The target is a tail assembly chaperone from Oceanicaulis, or possibly one domain of that protein.

Target sequence: MRLNLKTQKRGVFKELDFPAVAEGKGKDRRLPVFRLSRPTTASYRAAWAQARRAVPGRDEGESEDEYIERLRETLAAYGADMPEGRLDLQDRLEGALEAIALTAHAAALLIDWSGFVDEETQEALEPTLPAIRAAMRDPYVAARFESWASSVVGPMVQEGNG

The starting binder, an 88-residue helical minibinder: GFVTSAQRKAAAAQHFQVEDEYYDRFNNGELSDEVSDEVEDLLDEAKPLFDERYRLAGDGDSTAEEQQETLAALLDVIEQIRQILAAN

Modelled complex:
């Protein structure tokens, strides 16, 4: 029996470009691109599980203000912000969880990228977790990734979210 | 009322559909320089509206009116692009 002992690399399923954040116009445009493996129900659920572990529940005896302050520190470590204002805390928290889950999902699927540079050095960035978090802070990048990933996995993932 | 997550996602899907159609036709040489410049100017207008809509969704002090007005402005720009592409 012949066995292949080499680690099999997941193939690129999608090259997702981000035209609205590209430098230049027309034919001179240099597209930022994610090279992504296939999203699945499993990768989606794993990203949400990671997001839920990142955001602890309120401690016994902790005031809401104390909990919000502790959450800000935790969310900042994942490159996310707690929404401001007087909306229901549960709704604000669900938004922050979604942001963390999207970033975790992108990081899990990302094989490579091109067209991302350090603003100060102008050197090409490697797709390290801090760099991926920075890219996903852009609402267009995050929404374009989410829209694509959802189109591949389908509506059943949204119902299974939880 | 307030803009829902479903409404935001539907608007984003329409935006990306129009953007994808434009760049496909542009890359295939189907559009004049004048049409391409007009569409790209509208896409440049759409981006800050997209960002503002996202900012308002995360702003606990934003009003339902502010959220609806920004979404409507974005959808209006997207519809203008759609009409230009349909006419050309």
């Amino acid at each position: 029996m012949r066995l292949n002992l080499k680690t099999q690399k997941r193939g690129v399923f999608k090259e997702l470009d981000f035209p609205a954040v590209a430098e230049g116009k027309g034919k001179d445009r240099r597209l930022p691109v994610f090279r992504l493996s296939r999203p699945t129900t499993a990768s989606y659920r794993a990203a949400w599980a990671q997001a839920r572990r990142a955001v602890p529940g309120r401690d016994e005896g902790e005031s809401e203000d104390e909990y919000i302050e502790r959450l800000r520190e935790t969310l900042a470590a994942y490159g996310a912000d707690m929404p401001e204002g007087r909306l229901d805390l549960q709704d604000r928290l669900e938004g922050a969880l979604e942001a963390i889950a999207l970033t975790a999902h992108a990081a899990a699927l990302l094989i490579d990228w091109s067209g991302f540079v350090d603003e100060e050095t102008q050197e090409a960035l490697e797709p390290t977790l801090p760099a991926i978090r920075a890219a996903m802070r852009d609402p267009y990048v995050a929404a374009r990734f989410e829209s694509w990933a959802s189109s591949v996995v389908g509506p059943m993932v949204q119902e299974g979210n939880g | 009322g307030f803009v829902t997550s479903a409404q935001r996602k539907a608007a984003a899907a329409q935006h990306f559909q129009v953007e994808d159609e434009y760049y496909d036709r542009f890359n295939n040489g189907e559009l004049s320089d004048e049409v391409s410049d007009e569409v790209e100017d509208l896409l440049d207008e759409a981006k800050p509206l997209f960002d503002e809509r996202y900012r308002l969704a995360g702003d606990g002090d934003s009003t339902a009116e502010e959220q609806q007005e920004t979404l409507a402005a974005l959808l209006d720009v997207i519809e203008q692009i759609r009409q230009i592409l349909a006419a050309n």

The site centres on a target helix bearing P139, Y140, A143, R144, E146 and S147, with D138 just before it and E98 on another helix. It is flanked by the stretch from D17 to R29 and a loop around E84. All structures here are computed, and the binding outcomes are calculated from them, not measured.

At the start, the binder's first helix places K9 against target E98 and E146, F16 against the central helix, and E19 and D20 near R144. Its second helix contributes K47, F50 and Y54 around target P139 and Y140.

The first variant, S5K with E45Q, is predicted to leave binding about unchanged. K5, on the first helix, forms a salt bridge to target E98 that serine could not, while position 45 stays out of contact. Binder K9 and E19 lose their packing against target E146 and P19, which may offset the new charge pair. The starting design is kept.

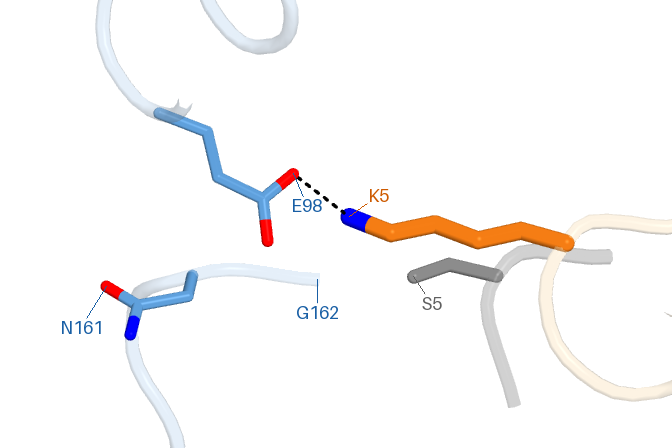
S5K with target E98, N161 and G162, showing the old side chain in gray, the new one in orange and target residues in blue. In every panel, a dashed line is a polar contact in that particular model; the discussion ignores those that don't recur across predictions.

F16D with G60F is predicted to weaken binding greatly, and the binder can no longer be placed reliably. F16 had rested against target Y140, A143, R144 and S147, while G60, in a loop, shared a backbone hydrogen bond with target E84. Aspartate puts a charge where a nonpolar ring lay, and phenylalanine restricts the loop's backbone. Either could be responsible.

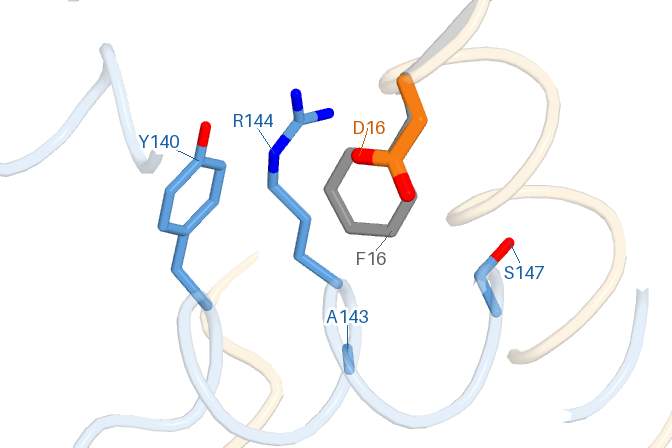
F16D laid onto the earlier design's pose, with target Y140, A143, R144 and S147.

K9R with F50Y brings a predicted loss. Arginine gives up the lysine's salt bridges to target E98 and E146 and only grazes S150 and Q158. On the second helix, F50 had covered target P139, Y140 and A143, but tyrosine keeps only A143. Both positions lose contact, so neither can be singled out.

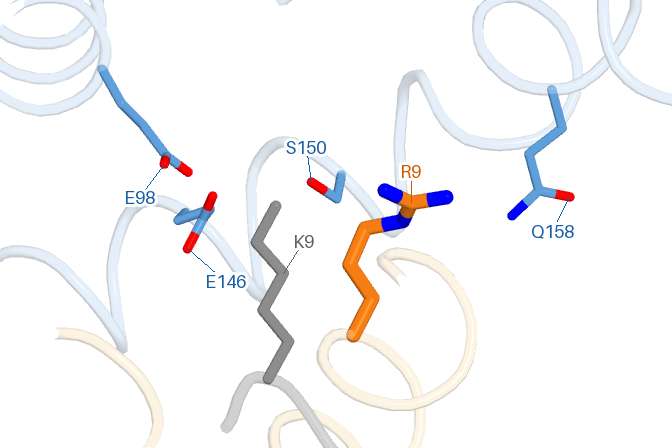
K9R with target E98, E146, S150 and Q158.

Paired with F50I, K9R is again predicted to bind more weakly. This time R9 keeps the salt bridges to E98 and E146, but the binder shifts and I50 scarcely reaches target A143. This suggests that a branched aliphatic side chain is a poor substitute for the flat ring.

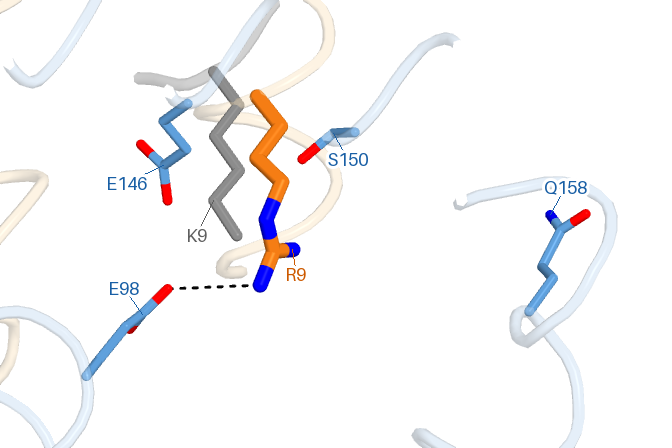
K9R, in the variant carrying F50I, with target E98, E146, S150 and Q158.

D61N with E66Q is predicted to strengthen binding. Binder D61 only brushed target E84, G85 and R86, N61 makes no lasting contact, and position 66 on the third helix is out of contact before and after. Removing negative charge from an acidic binder might help, but the contacts do not explain the gain. This becomes the best design so far.

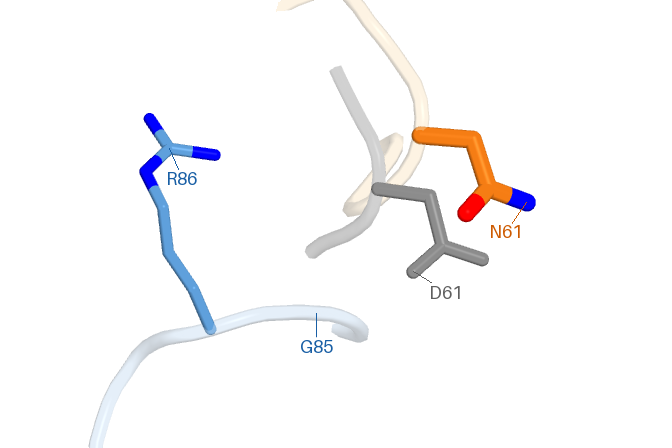
D61N with target G85 and R86.

E19L with Y54R gives a large predicted loss, with no dependable binding arrangement. Binder E19 had lain against target P19 and Y140, hydrogen bonding to the tyrosine and pairing with R144. Leucine can make neither polar interaction. Arginine at 54 also replaces a ring that rested on target P139, a nonpolar surface with little to offer a charge.

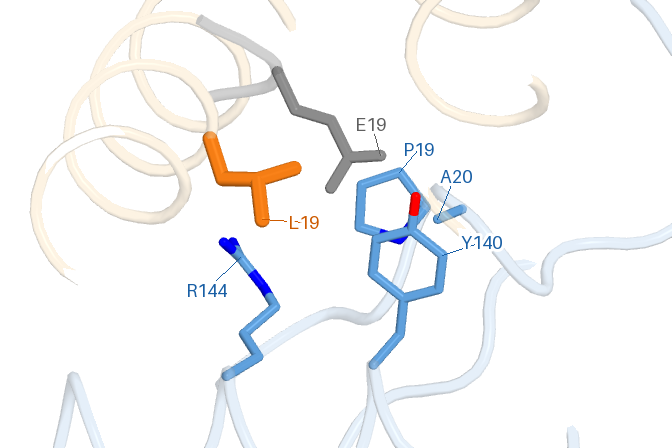
E19L with target P19, A20, Y140 and R144.

K9Y, K47R, F50D and G60D together are predicted to weaken binding severely, leaving the binder's position uncertain. The mutations remove the charge facing target E98 and E146, alter the lysine lying along A20 and Y140, and add an acid near the E84 loop. Aspartate at 50, in place of a ring against P139, Y140 and A143, looks especially unsuitable, though its share cannot be separated.

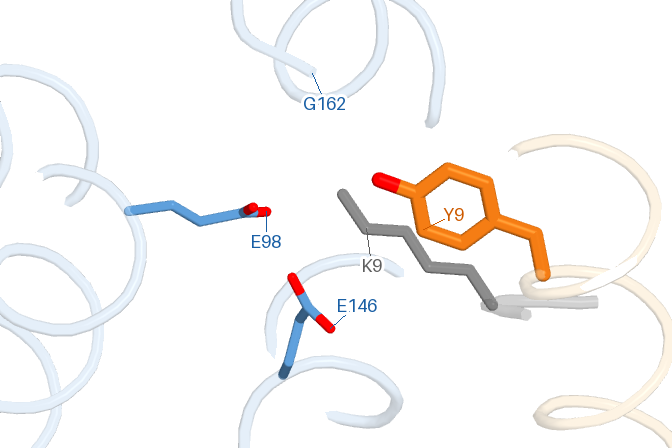
K9Y laid onto the earlier design's pose, with target E98, E146 and G162.

A13H with F16W is also predicted to bind far more weakly, and yields no trustworthy model of the complex. Binder A13 lightly touched target S147, next to where F16 sits. Enlarging both side chains on neighbouring helical turns may crowd this face against the target's central helix.

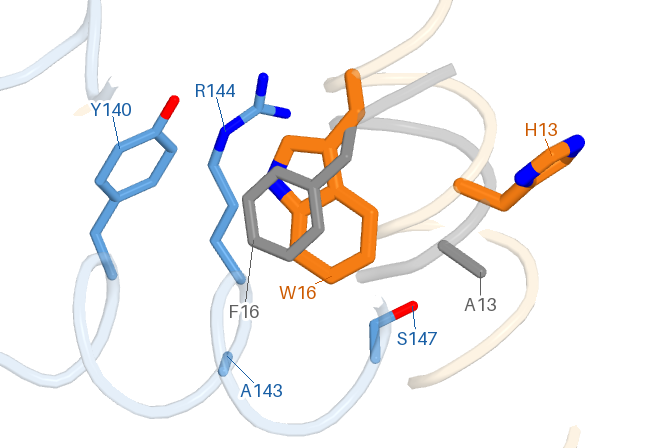
F16W and A13H with target Y140, A143, R144 and S147.

The combination of D41W, D44E, K47E and Q67E produces a large predicted loss. On the second helix, W41 finds no partner and E44 drops the salt bridge that D44 made to target K25. E47 leaves Y140 and only skims A20, and its reversed charge is plausibly unwelcome near target D138. Position 67 stays out of contact, while binder Y23 and F26 come away from target R29 and G26.

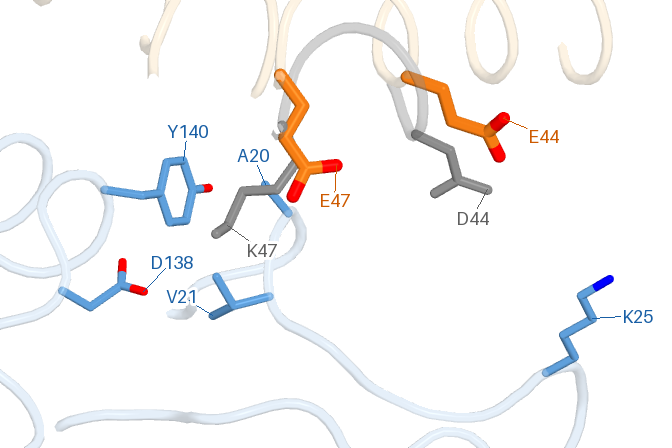
K47E and D44E with target A20, V21, K25, D138 and Y140.

S5K, A13N, H15Q and N27D, all on the first helix, bring a predicted gain. K5 pairs with target E98, N13 hydrogen bonds to S147, Q15 grazes Y140, and D27 forms a salt bridge with R29. These additions apparently outweigh the loss of binder E19's bridge to R144 and the approach of binder D20 to the like-charged target D17. S5K gave no predicted benefit alongside E45Q, so the credit belongs to the set, which is carried forward.

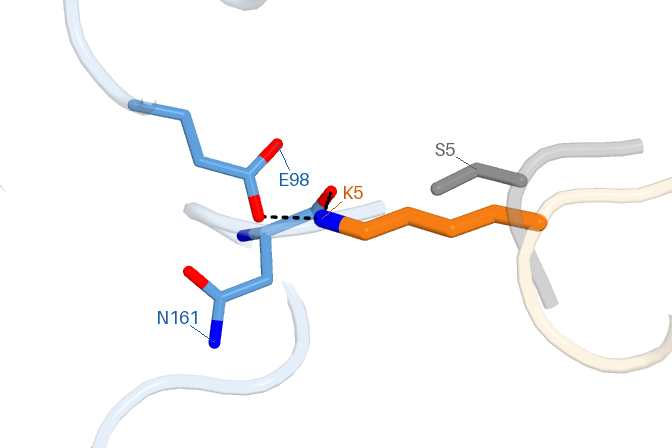
S5K with target E98 and N161.

K9S with F16W is predicted to weaken binding sharply. K9 has no persistent contact in this model of the best design so far, and serine makes none either. W16 meets the same target residues as F16: Y140, A143, R144 and S147. Binder K47 gains a bridge to target D138, while binder D51 moves near that same acid. The contacts do not account for so large a loss, although both variants carrying W16 fare badly.

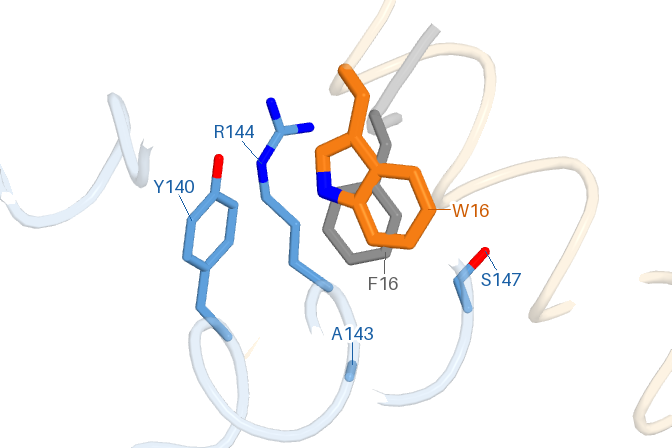
F16W with target Y140, A143, R144 and S147.

With E69A and L74H, the binder is predicted to bind more tightly. Both positions lie on the third helix and contact the target neither before nor after. Elsewhere, binder E40 gains a hydrogen bond to the backbone of target G26, while binder D51 comes close to the like charge of D138. The effect is presumably indirect, and the contacts leave its cause open. This variant is now the best design so far.

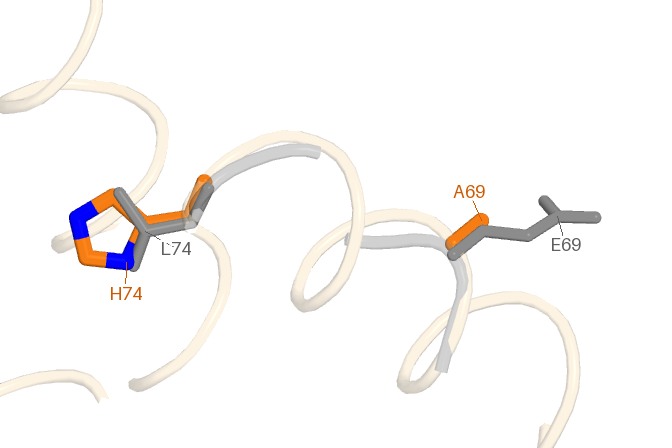
E69A and L74H, with no target residue close enough to be drawn.

K5Q, K9R, D44E and F50L together incur a large predicted loss. Q5 reduces the salt bridge with target E98 to a hydrogen bond, whereas R9 and E44 preserve their predecessors' charge pairs. L50 still lies against P139 and Y140 but misses A143. Incomplete coverage of that patch is a plausible contributor, as with tyrosine and isoleucine.

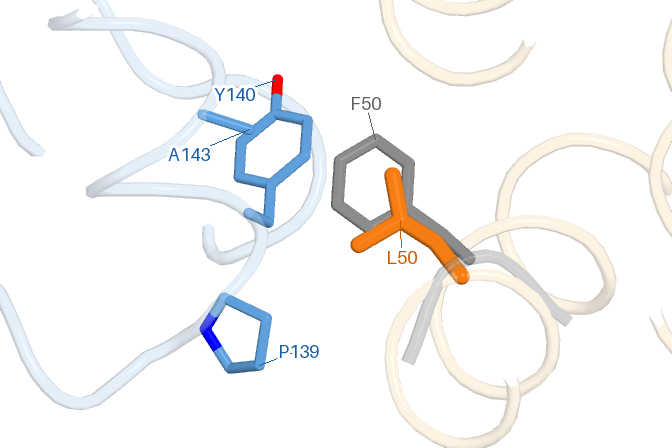
F50L with target P139, Y140 and A143.

F16Y with K47R, though chemically conservative, is predicted to bind much more weakly. Y16 hydrogen bonds to the backbone of target R144 and stays against Y140 and R144, but leaves A143 and S147. R47 trades the lysine's packing on A20 and Y140, and its bridge to D138, for a hydrogen bond to the A20 backbone. Binder K9 also lets go of E98, and E40 of G26. The new hydrogen bonds seem poor compensation for the lost fit.

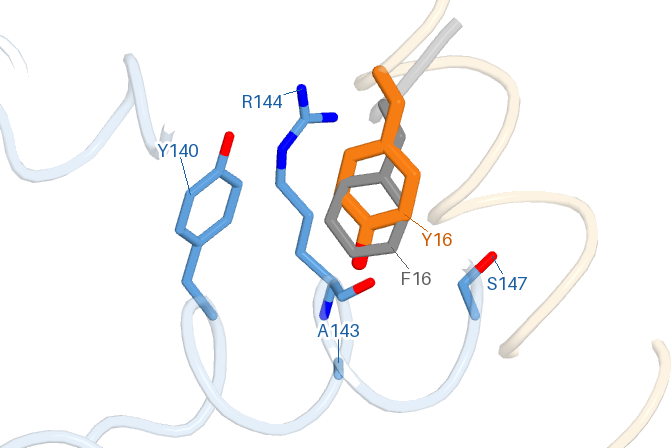
F16Y with target Y140, A143, R144 and S147.

For F26E with F50Y, the predicted loss is again large. Binder F26 had rested against target G26 and K27, which glutamate fails to engage. Y50 keeps P139 and Y140 but loses A143. Along the first helix, E19 regains P19 and R144 and Y23 moves from P19 to D17, while K9 loses its salt bridges. The disturbance thus extends well beyond the mutated positions.

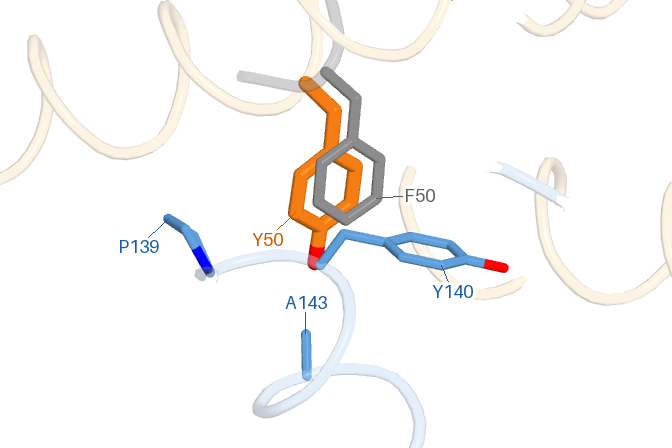
F50Y with target P139, Y140 and A143.

E19Y, E40F, D59N and N61K are predicted to weaken binding substantially. Y19 settles against target P19 and A20, abandoning the glutamate's packing and hydrogen bond with Y140. F40 leans on target K25 in place of hydrogen bonding to G26, and binder D44 loses its bridge to K25. Loop positions 59 and 61 remain marginal. Added aromatic surface apparently does not replace these polar interactions.

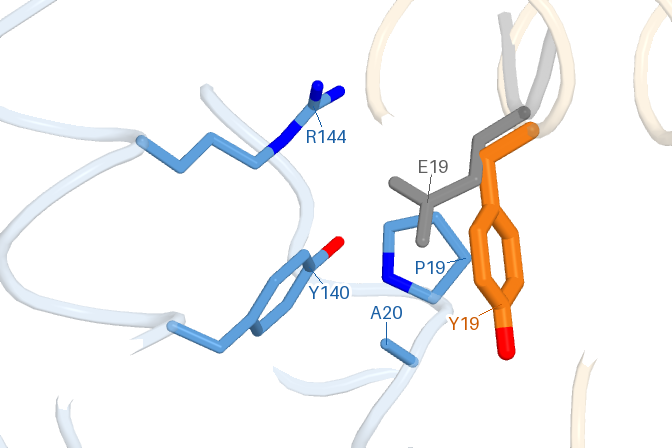
E19Y with target P19, A20, Y140 and R144.

K47A with F50Q gives a severe predicted loss, and no convincing placement of the binder is found. Alanine is too short to lie along target A20 and Y140 and has no charge for D138. Glutamine substitutes a flexible amide for the ring on P139, Y140 and A143. Together they probably remove much of the second helix's hold.

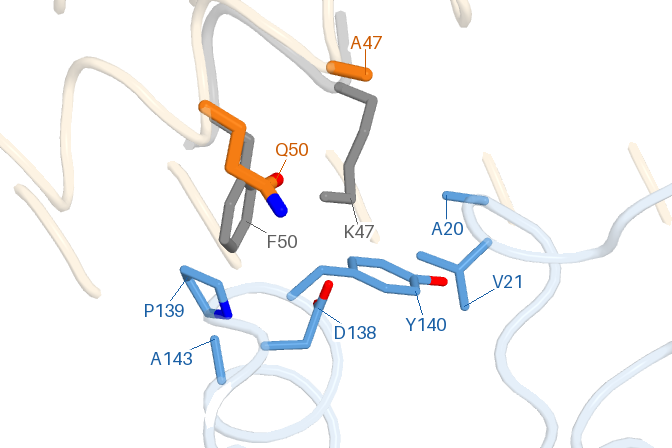
F50Q and K47A with target A20, V21, D138, P139, Y140 and A143.

The best design overall carries S5K, A13N, H15Q, N27D, D61N, E66Q, E69A and L74H. It is predicted to bind far more tightly than the starting design, with a confidently modelled interface.

Its sequence: GFVTKAQRKAAANQQFQVEDEYYDRFDNGELSDEVSDEVEDLLDEAKPLFDERYRLAGDGNSTAEQQQATLAAHLDVIEQIRQILAAN

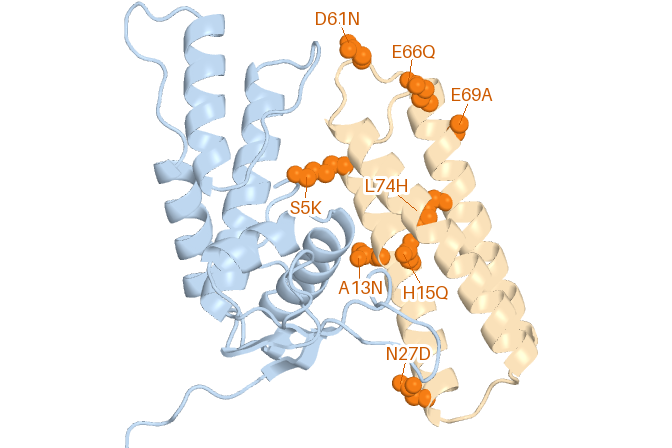
The final complex, with the target in pale blue, the binder in pale orange and side chains that differ from the start as orange spheres.

Against this target, the predictions favor phenylalanine at binder positions 16 and 50, covering the central helix from P139 to S147. Every variant replacing either ring is predicted to lose binding, whether the substitute is aromatic, aliphatic or polar, although each also carries other mutations. Around this core, they favor E19 for its hydrogen bond to target Y140, and K47, whose long chain lies along A20 and Y140 while its charge reaches D138. Binder Y23, F26 and Y54 extend the packing to target P19, G26 and P139.

At the edges, the favored pattern is complementary charge: binder lysines 5 and 9 toward target E98 and E146, and aspartates at 20 toward R144, at 27 toward R29, and at 41 and 44 toward K25. Binder N13 and E40 add hydrogen bonds to target S147 and G26, and G60 meets the E84 backbone. The predictions argue against reshaping the phenylalanines, trading polar contacts for bulk, or assuming that arginine can stand in for lysine. The predicted gains come from leaving the core intact while changing its rim and residues outside the interface.